# Shaping a nanobody against a MaoC family dehydratase

The target, a MaoC family dehydratase from Betaproteobacteria: MTDSSTLIADEAAIAALVQVGERIEHVAHYTRDEISRFATLTLDLNPVHHDREAARRAGLADVIASGQHTSALMSGLAASYFSREDGIARSMLCLHFNFAYREPIFAGSDVSMRWVVSSTEWNASLDGVIAQLEGKATVGHALAVIARGTVLVRRAS

The starting binder, a 120-residue nanobody (VHH): QVQLQESGGGLVQPGGSLRLSCAASGSIFIINLTGWYRQTPGNQRELVATITRGGRANYADSLKGRFTISRENAENTVYLQMNSLKPEDTAIYYCKYMDLSGSSIRESYWGQGTQVTVSS

This is the structural model for those sequences.
């Protein structure tokens, strides 16, 4: 049986770790060289990420980033945010990320990435807060990537 | 599933202008790249310009600002404005719709082409 003081403490403990409405924002500039190097590192040898003339033969005006390029940056931003130095020691696990790729991202683009915490819930079995994240990546006003994430955030010892 | 209707080609004198249109119909909810290409006899089709669903345009390297690609969302139509036309611009101009999934072209459709002839 849970009394009112226990419920208030639980809500305060959750809010100390993660609050609904928290935002993660970053702008990355994609160069042709960076796109190619990332695709190589991540084993994507599709020529449209590496060779401008190959991209042209495929009907593209220039090299495009691999989808996983943006996914990796957005996932890394979430991980860095929830392990940040802000006076609260946290440990963080990525449980799920899901990405939908809506438009190509050409070399030379400035890519705006955003996450928002959409919900939080205490999980007794995992001893932490399960946070749902909604995210997107845009180029100018064009929506290039839609993202969702689920992270576990715990107080570190 | 996607039907493309090109129009606006024809005969024009050097220095003139034409506006090509590519109207898309059918299952077009995920069209994310549309382009104009041109072909002269004995040669491969070459890129002129592309535009994303969100309106970001890209042009072939040698384009000197004479051609502009644009789109009208309400009409599902992509345009190619061609100014200061030269005889070497004579070609069949094709519209192409491309559906991209992450890093690859999943599906594409070509229009039937429209002839542009620049002759004095």

Numbering runs sequentially along each chain, not by an antibody scheme. Nothing here is measured: every structure and outcome is a computed prediction.

The site consists largely of loops. The binder's CDR2 faces target Glu103, Pro104, Phe106 and Val139, while its framework and CDR3 meet the target stretch from Ala58 to Ala61. Each step alters the best design so far, called the incumbent, and is judged against it.

## CDR2 and the surrounding loops

Step 1. When binder Arg56 changes to Gln, binding should strengthen. In CDR2, the arginine only rests against target Val139. Glutamine keeps that contact, reaches target Ala142, and hydrogen-bonds to target Glu103 and the Pro104 backbone. A shorter, uncharged side chain may suit this partly nonpolar spot. This design becomes the incumbent.

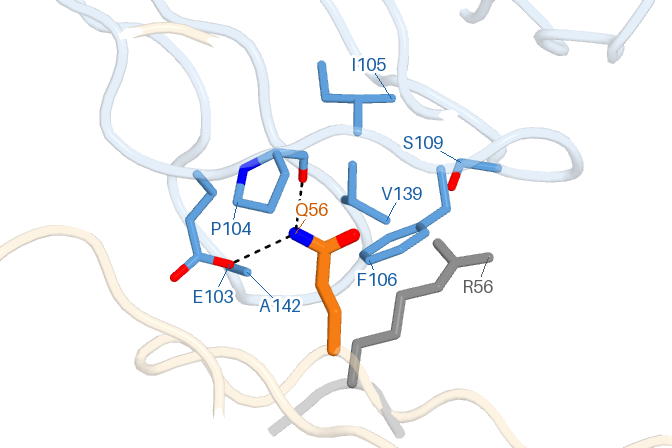
Binder Arg56 to Gln beside target Glu103, Pro104, Val139 and Ala142, with the old side chain gray, the new one orange and the target's residues blue. Only one of the repeated predictions is pictured each time, with dashes for its possible hydrogen bonds; the text follows the consensus of the predictions, so the two can differ.

Step 2. Changing binder Ile31 to Trp, Leu33 to Phe, Lys96 to Phe and Ser103 to His yields a design predicted to grip far less firmly. In the incumbent, these positions meet target Arg102, Phe106, the Ala58 backbone and His49, respectively. The variant cannot be placed reliably. Its new rings may crowd the interface, but no single change can be blamed.

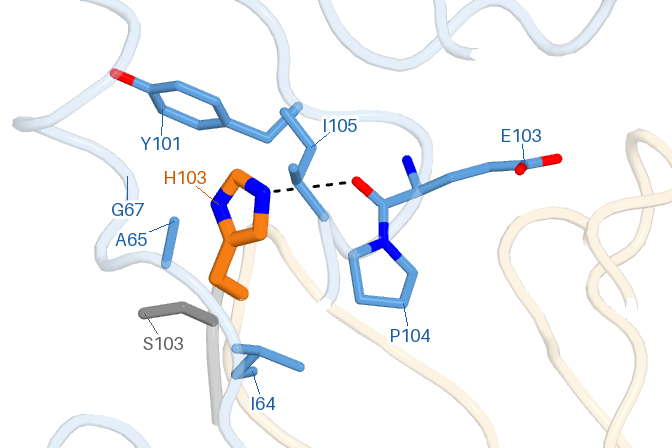
Binder Ser103 to His, with target Ile64, Ala65, Gly67 and Tyr101.

Step 3. We evaluate binder Ile31 to Phe, Leu33 to Val, Thr34 to Met and Gln56 back to Arg. Predicted binding is far weaker. The set undoes step 1 and alters the CDR1 residues touching target Arg102 and Phe106, while binder Thr34 has no lasting contact to lose. Without a trustworthy model of the complex, contacts cannot explain the size of the drop.

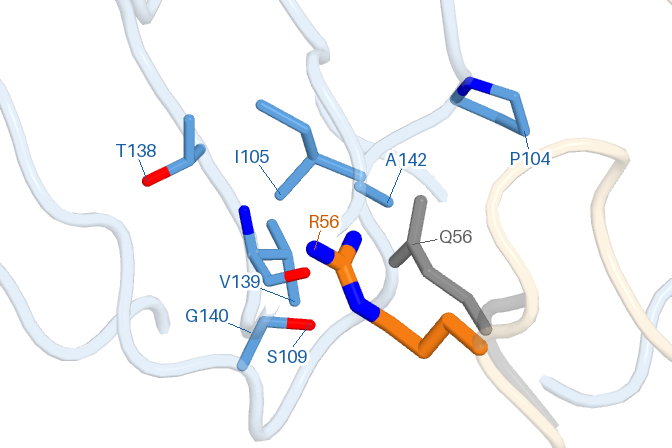
Binder Gln56 to Arg, laid onto the earlier design's pose, near target Pro104, Val139 and Ala142.

## The base of CDR3

Step 4. One change is made to the binder: Lys96 to Thr. The predicted outcome is a decline in binding. Lysine donates a hydrogen bond to the backbone of target Ala58, whereas threonine makes no persistent contact. It is probably too short to span the gap.

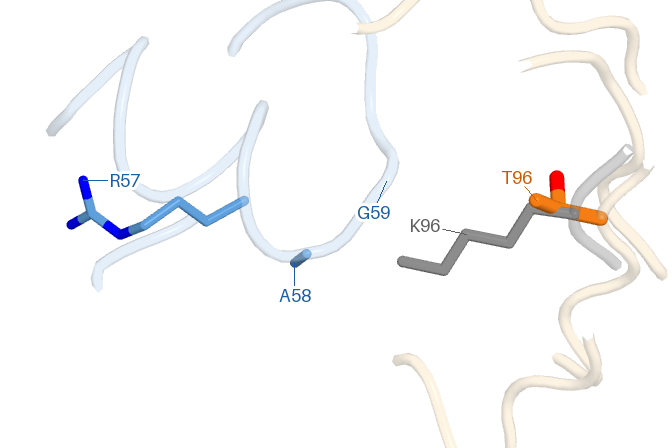
Binder Lys96 to Thr beside target Arg57, Ala58 and Gly59.

## CDR2 beside target Glu103

Step 5. Changing binder Gly54 to Asn probably leaves the nanobody binding less tightly, according to the prediction. Glycine's backbone hydrogen-bonds to target Glu103. Asparagine keeps that bond, adds others to target Glu103 and the Leu143 backbone, and touches Ala142. Elsewhere, binder Ile105 loses contact with target Leu60. That loss may matter, since the local gains do not explain the decline.

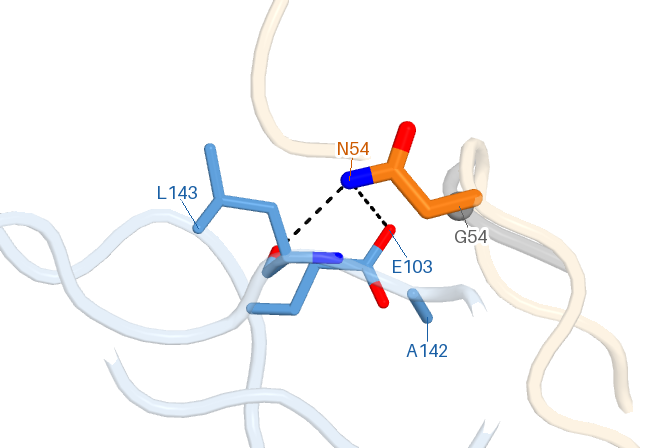
Binder Gly54 to Asn among target Glu103, Ala142 and Leu143.

Step 6. When binder Gly54 changes to Arg, binding should weaken. The backbone bond survives, and arginine lies against target Glu103, Ala142 and Leu143. However, it also brings its positive charge close to target Arg102, and repulsion plausibly outweighs the added packing.

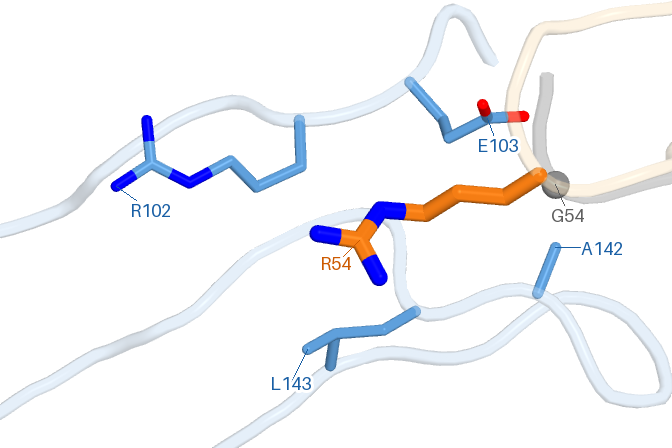
Binder Gly54 to Arg near target Arg102, Glu103, Ala142 and Leu143.

## Around target Gly59 and Pro104

Step 7. Changing binder Leu33 to Tyr, Arg53 to Ile, Lys96 to Arg and Ile105 to Glu yields a far looser predicted grip. Tyrosine keeps target Phe106 and adds Leu60 and a hydrogen bond to the Ala61 backbone. Position 53 only grazes target Glu103 either way. Binder Arg96 loses the bond to target Ala58, and Glu105 gives up nonpolar contact with target Ala58 and Leu60. Binder Tyr37 also parts from target Gly59, and binder Thr52 from target Pro104. Together, these losses probably outweigh the gains.

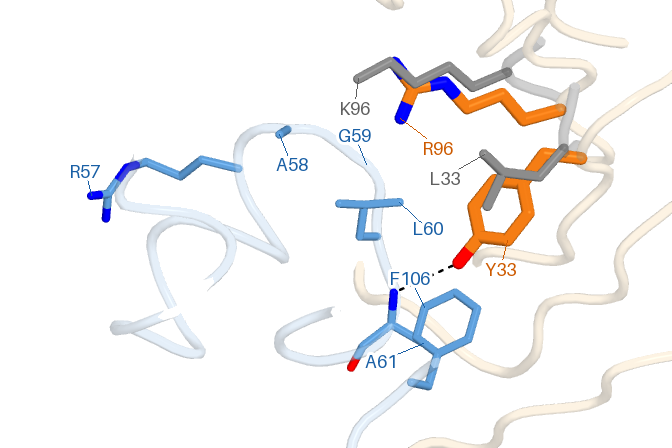
Binder Leu33 to Tyr and Lys96 to Arg, with target Ala58, Gly59, Leu60, Ala61 and Phe106.

Step 8. We evaluate binder Ile31 to Glu, Gly54 to Asn, Asn58 to Leu and Met98 to Ser. This design is expected to bind more weakly than the incumbent. Binder Glu31 spreads along target Tyr101 through Pro104, Leu58 trades target Phe106 for Gly59 and Leu60, and Ser98 falls short of target Gly59. The whole binder shifts, loosening framework packing against target Gly59 and Ala61 and breaking the bond from binder Thr52 to target Glu103. New contacts can come at the expense of established ones.

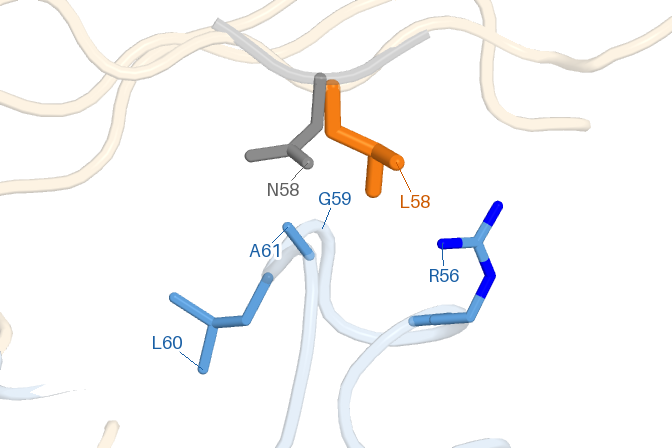
Binder Asn58 to Leu, with the old binder laid onto the new pose, beside target Gly59, Leu60 and Ala61.

Step 9. The binder receives Thr52 to His, Lys96 to Ser, Ser104 to Asp and Ile105 to Lys. The predicted outcome is a large decline in binding. Binder Ser104 only brushes target Asn46, but Thr52 hydrogen-bonds to target Glu103, and Lys96 and Ile105 both engage target Ala58. Disturbing both patches at once may be costly, though no dependable bound arrangement emerges to confirm this.

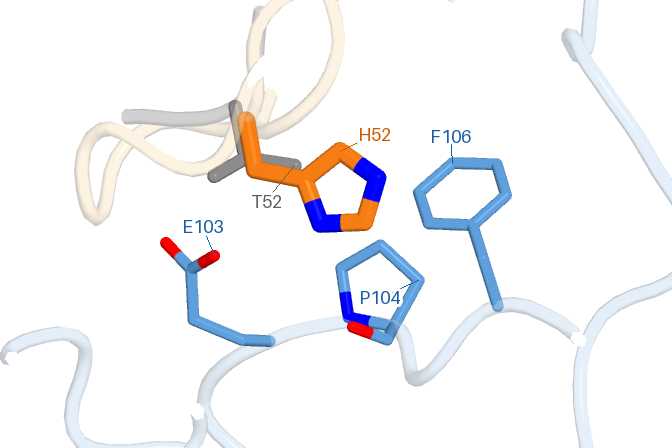
Binder Thr52 to His, laid onto the earlier design's pose, near target Glu103, Pro104 and Phe106.

## CDR1 and CDR3 side chains

Step 10. Changing binder Ile31 to Ser leaves predicted binding about as tight as before. Isoleucine leans against target Arg102, whereas serine hydrogen-bonds to that residue's backbone. One interaction seems to compensate for the other. The incumbent stays, still carrying only Gln56 as a change from the start.

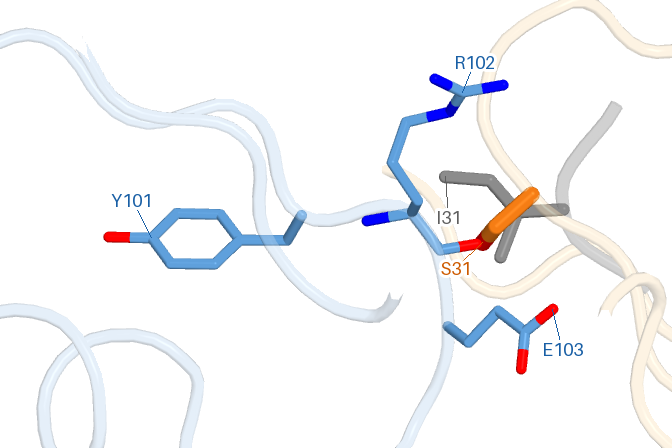
Binder Ile31 to Ser beside target Tyr101, Arg102 and Glu103.

Step 11. When binder Met98 changes to Gly, binding should weaken. Methionine covers target Gly59, and glycine has no side chain to do so. Binder Tyr37 also loses its hold on target Gly59, while binder Ile105 slips from target Ala58 to Gly59. A new bond from binder Ser103 to target Asn46 apparently cannot compensate. Methionine may therefore support its neighbours as well as touch the target.

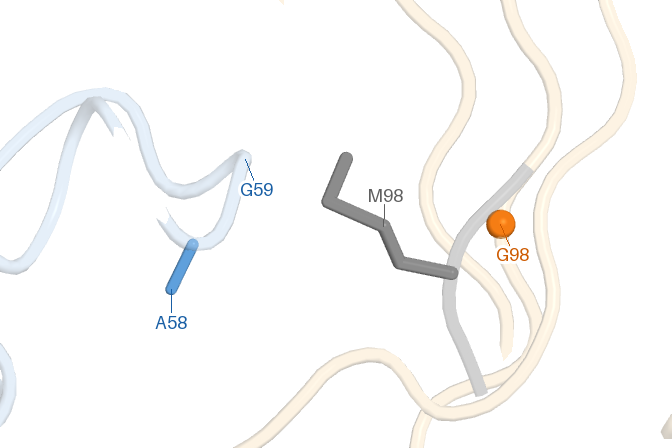
Binder Met98 to Gly beside target Ala58 and Gly59.

Step 12. Changing binder Ile105 to Phe yields a design predicted to grip less firmly. The ring keeps target Ala58 but exchanges Leu60 for Val48, and binder Tyr37 no longer lies against target Gly59. Isoleucine and phenylalanine are both hydrophobic, so size and shape likely make the difference.

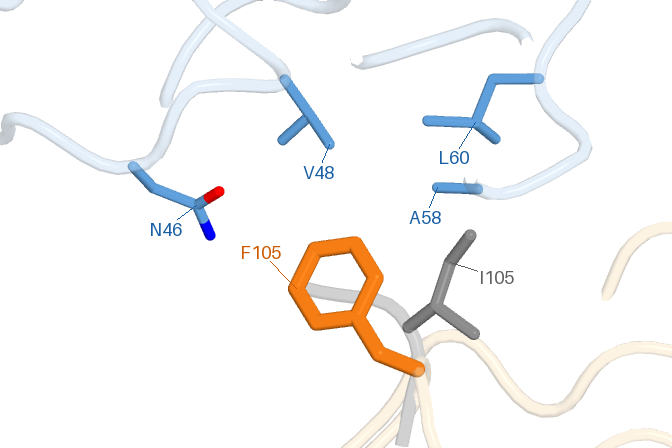
Binder Ile105 to Phe among target Asn46, Val48, Ala58 and Leu60.

Step 13. We evaluate binder Gly102 to Ile. This design is expected to bind more strongly. Glycine makes no lasting contact, while isoleucine settles against target Tyr101 and forms a backbone-to-backbone hydrogen bond with target Gly67. Binder Ile30, Ile31 and Ser103 gain contacts with target Arg102, Tyr101 and Asn46, respectively. Meanwhile binder Asn58 leaves target Phe106, and binder Asp61 loses its salt bridge to target Arg52. The branched side chain may both fill space and stiffen CDR3. This design becomes the incumbent.

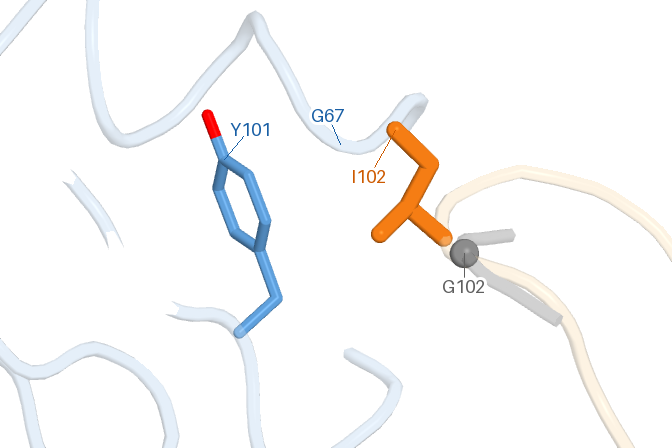
Binder Gly102 to Ile beside target Gly67 and Tyr101.

## CDR2 and the patch around target Val139

Step 14. The binder receives Leu33 to Phe, Thr52 to Ser, Gln56 to Glu and Ile105 to Phe. The predicted outcome is a steep decline in binding. In the incumbent, Leu33 and Ile105 touch target Leu60, while Thr52 and Gln56 hydrogen-bond to target Glu103. Glutamate might repel that acidic residue, and Phe105 is already unfavorable alone, but the variant's placement is too uncertain to establish a cause.

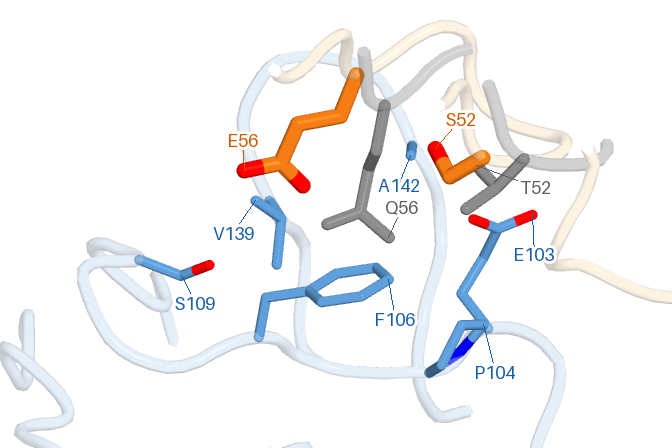
Binder Gln56 to Glu and Thr52 to Ser, laid onto the earlier design's pose, near target Glu103, Pro104 and Val139.

Step 15. Changing binder Gly54 to Gln, Gln56 to Leu, Asn58 to Tyr and Lys96 to Arg is predicted to leave the nanobody binding more tightly. Where glycine offers only a backbone bond, Gln54 hydrogen-bonds to target Glu103, His141 and the backbones of Arg102 and Leu143. Leu56 gives up glutamine's hydrogen bonds but keeps target Val139 and Ala142. Tyr58 regains target Phe106, Arg96 preserves the bond to target Ala58, and binder Asp61 recovers its salt bridge to target Arg52. Binder Leu33 loses target Leu60. No change can be credited alone, and all are carried forward.

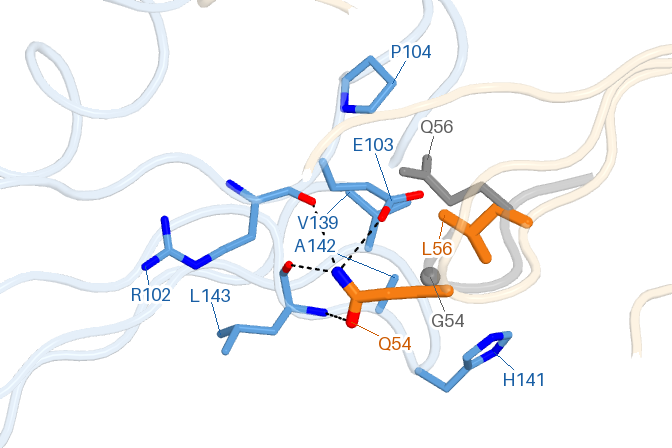
Binder Gln56 to Leu and Gly54 to Gln, with target Arg102, Glu103, Val139, His141, Ala142 and Leu143.

## The whole interface

The best design comes from step 15 and carries Gln54, Leu56, Tyr58, Arg96 and Ile102. Its interface is modelled with confidence, and its predicted binding is far stronger than the starting design's.

Its sequence: QVQLQESGGGLVQPGGSLRLSCAASGSIFIINLTGWYRQTPGNQRELVATITRQGLAYYADSLKGRFTISRENAENTVYLQMNSLKPEDTAIYYCRYMDLSISSIRESYWGQGTQVTVSS

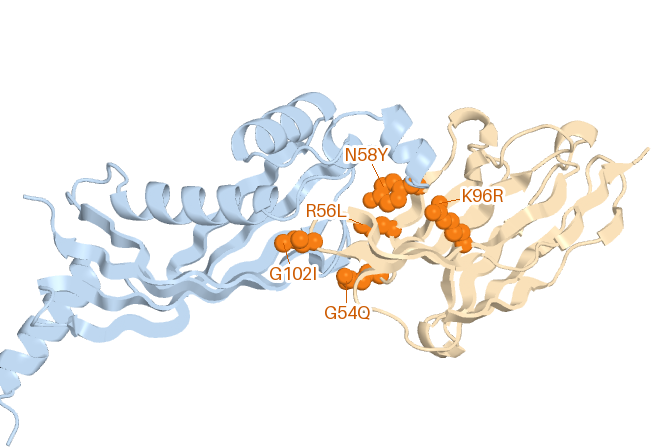
The whole final complex, with the target pale blue, the binder pale orange and the side chains that differ from the start as orange spheres.

Around target Ala58 through Leu60, the predictions favor keeping binder Tyr37, Met98 and the aliphatic Ile105, with a long hydrogen-bond donor, Lys or Arg, at position 96. They also favor hydrophobic Ile102 against target Tyr101. Binder position 31 accepts either Ile or Ser.

In CDR2, the favored designs retain Thr52 bonded to target Glu103 and place an uncharged residue at position 56 against target Val139 and Ala142. Binder Gln54, Leu56, Tyr58 and Arg96 are supported only as a group.

The predictions discourage short side chains at binder positions 96 and 98, Phe at 105, and Asn or Arg alone at 54. They also caution against gaining local contacts while loosening the hold on target Gly59 and Leu60.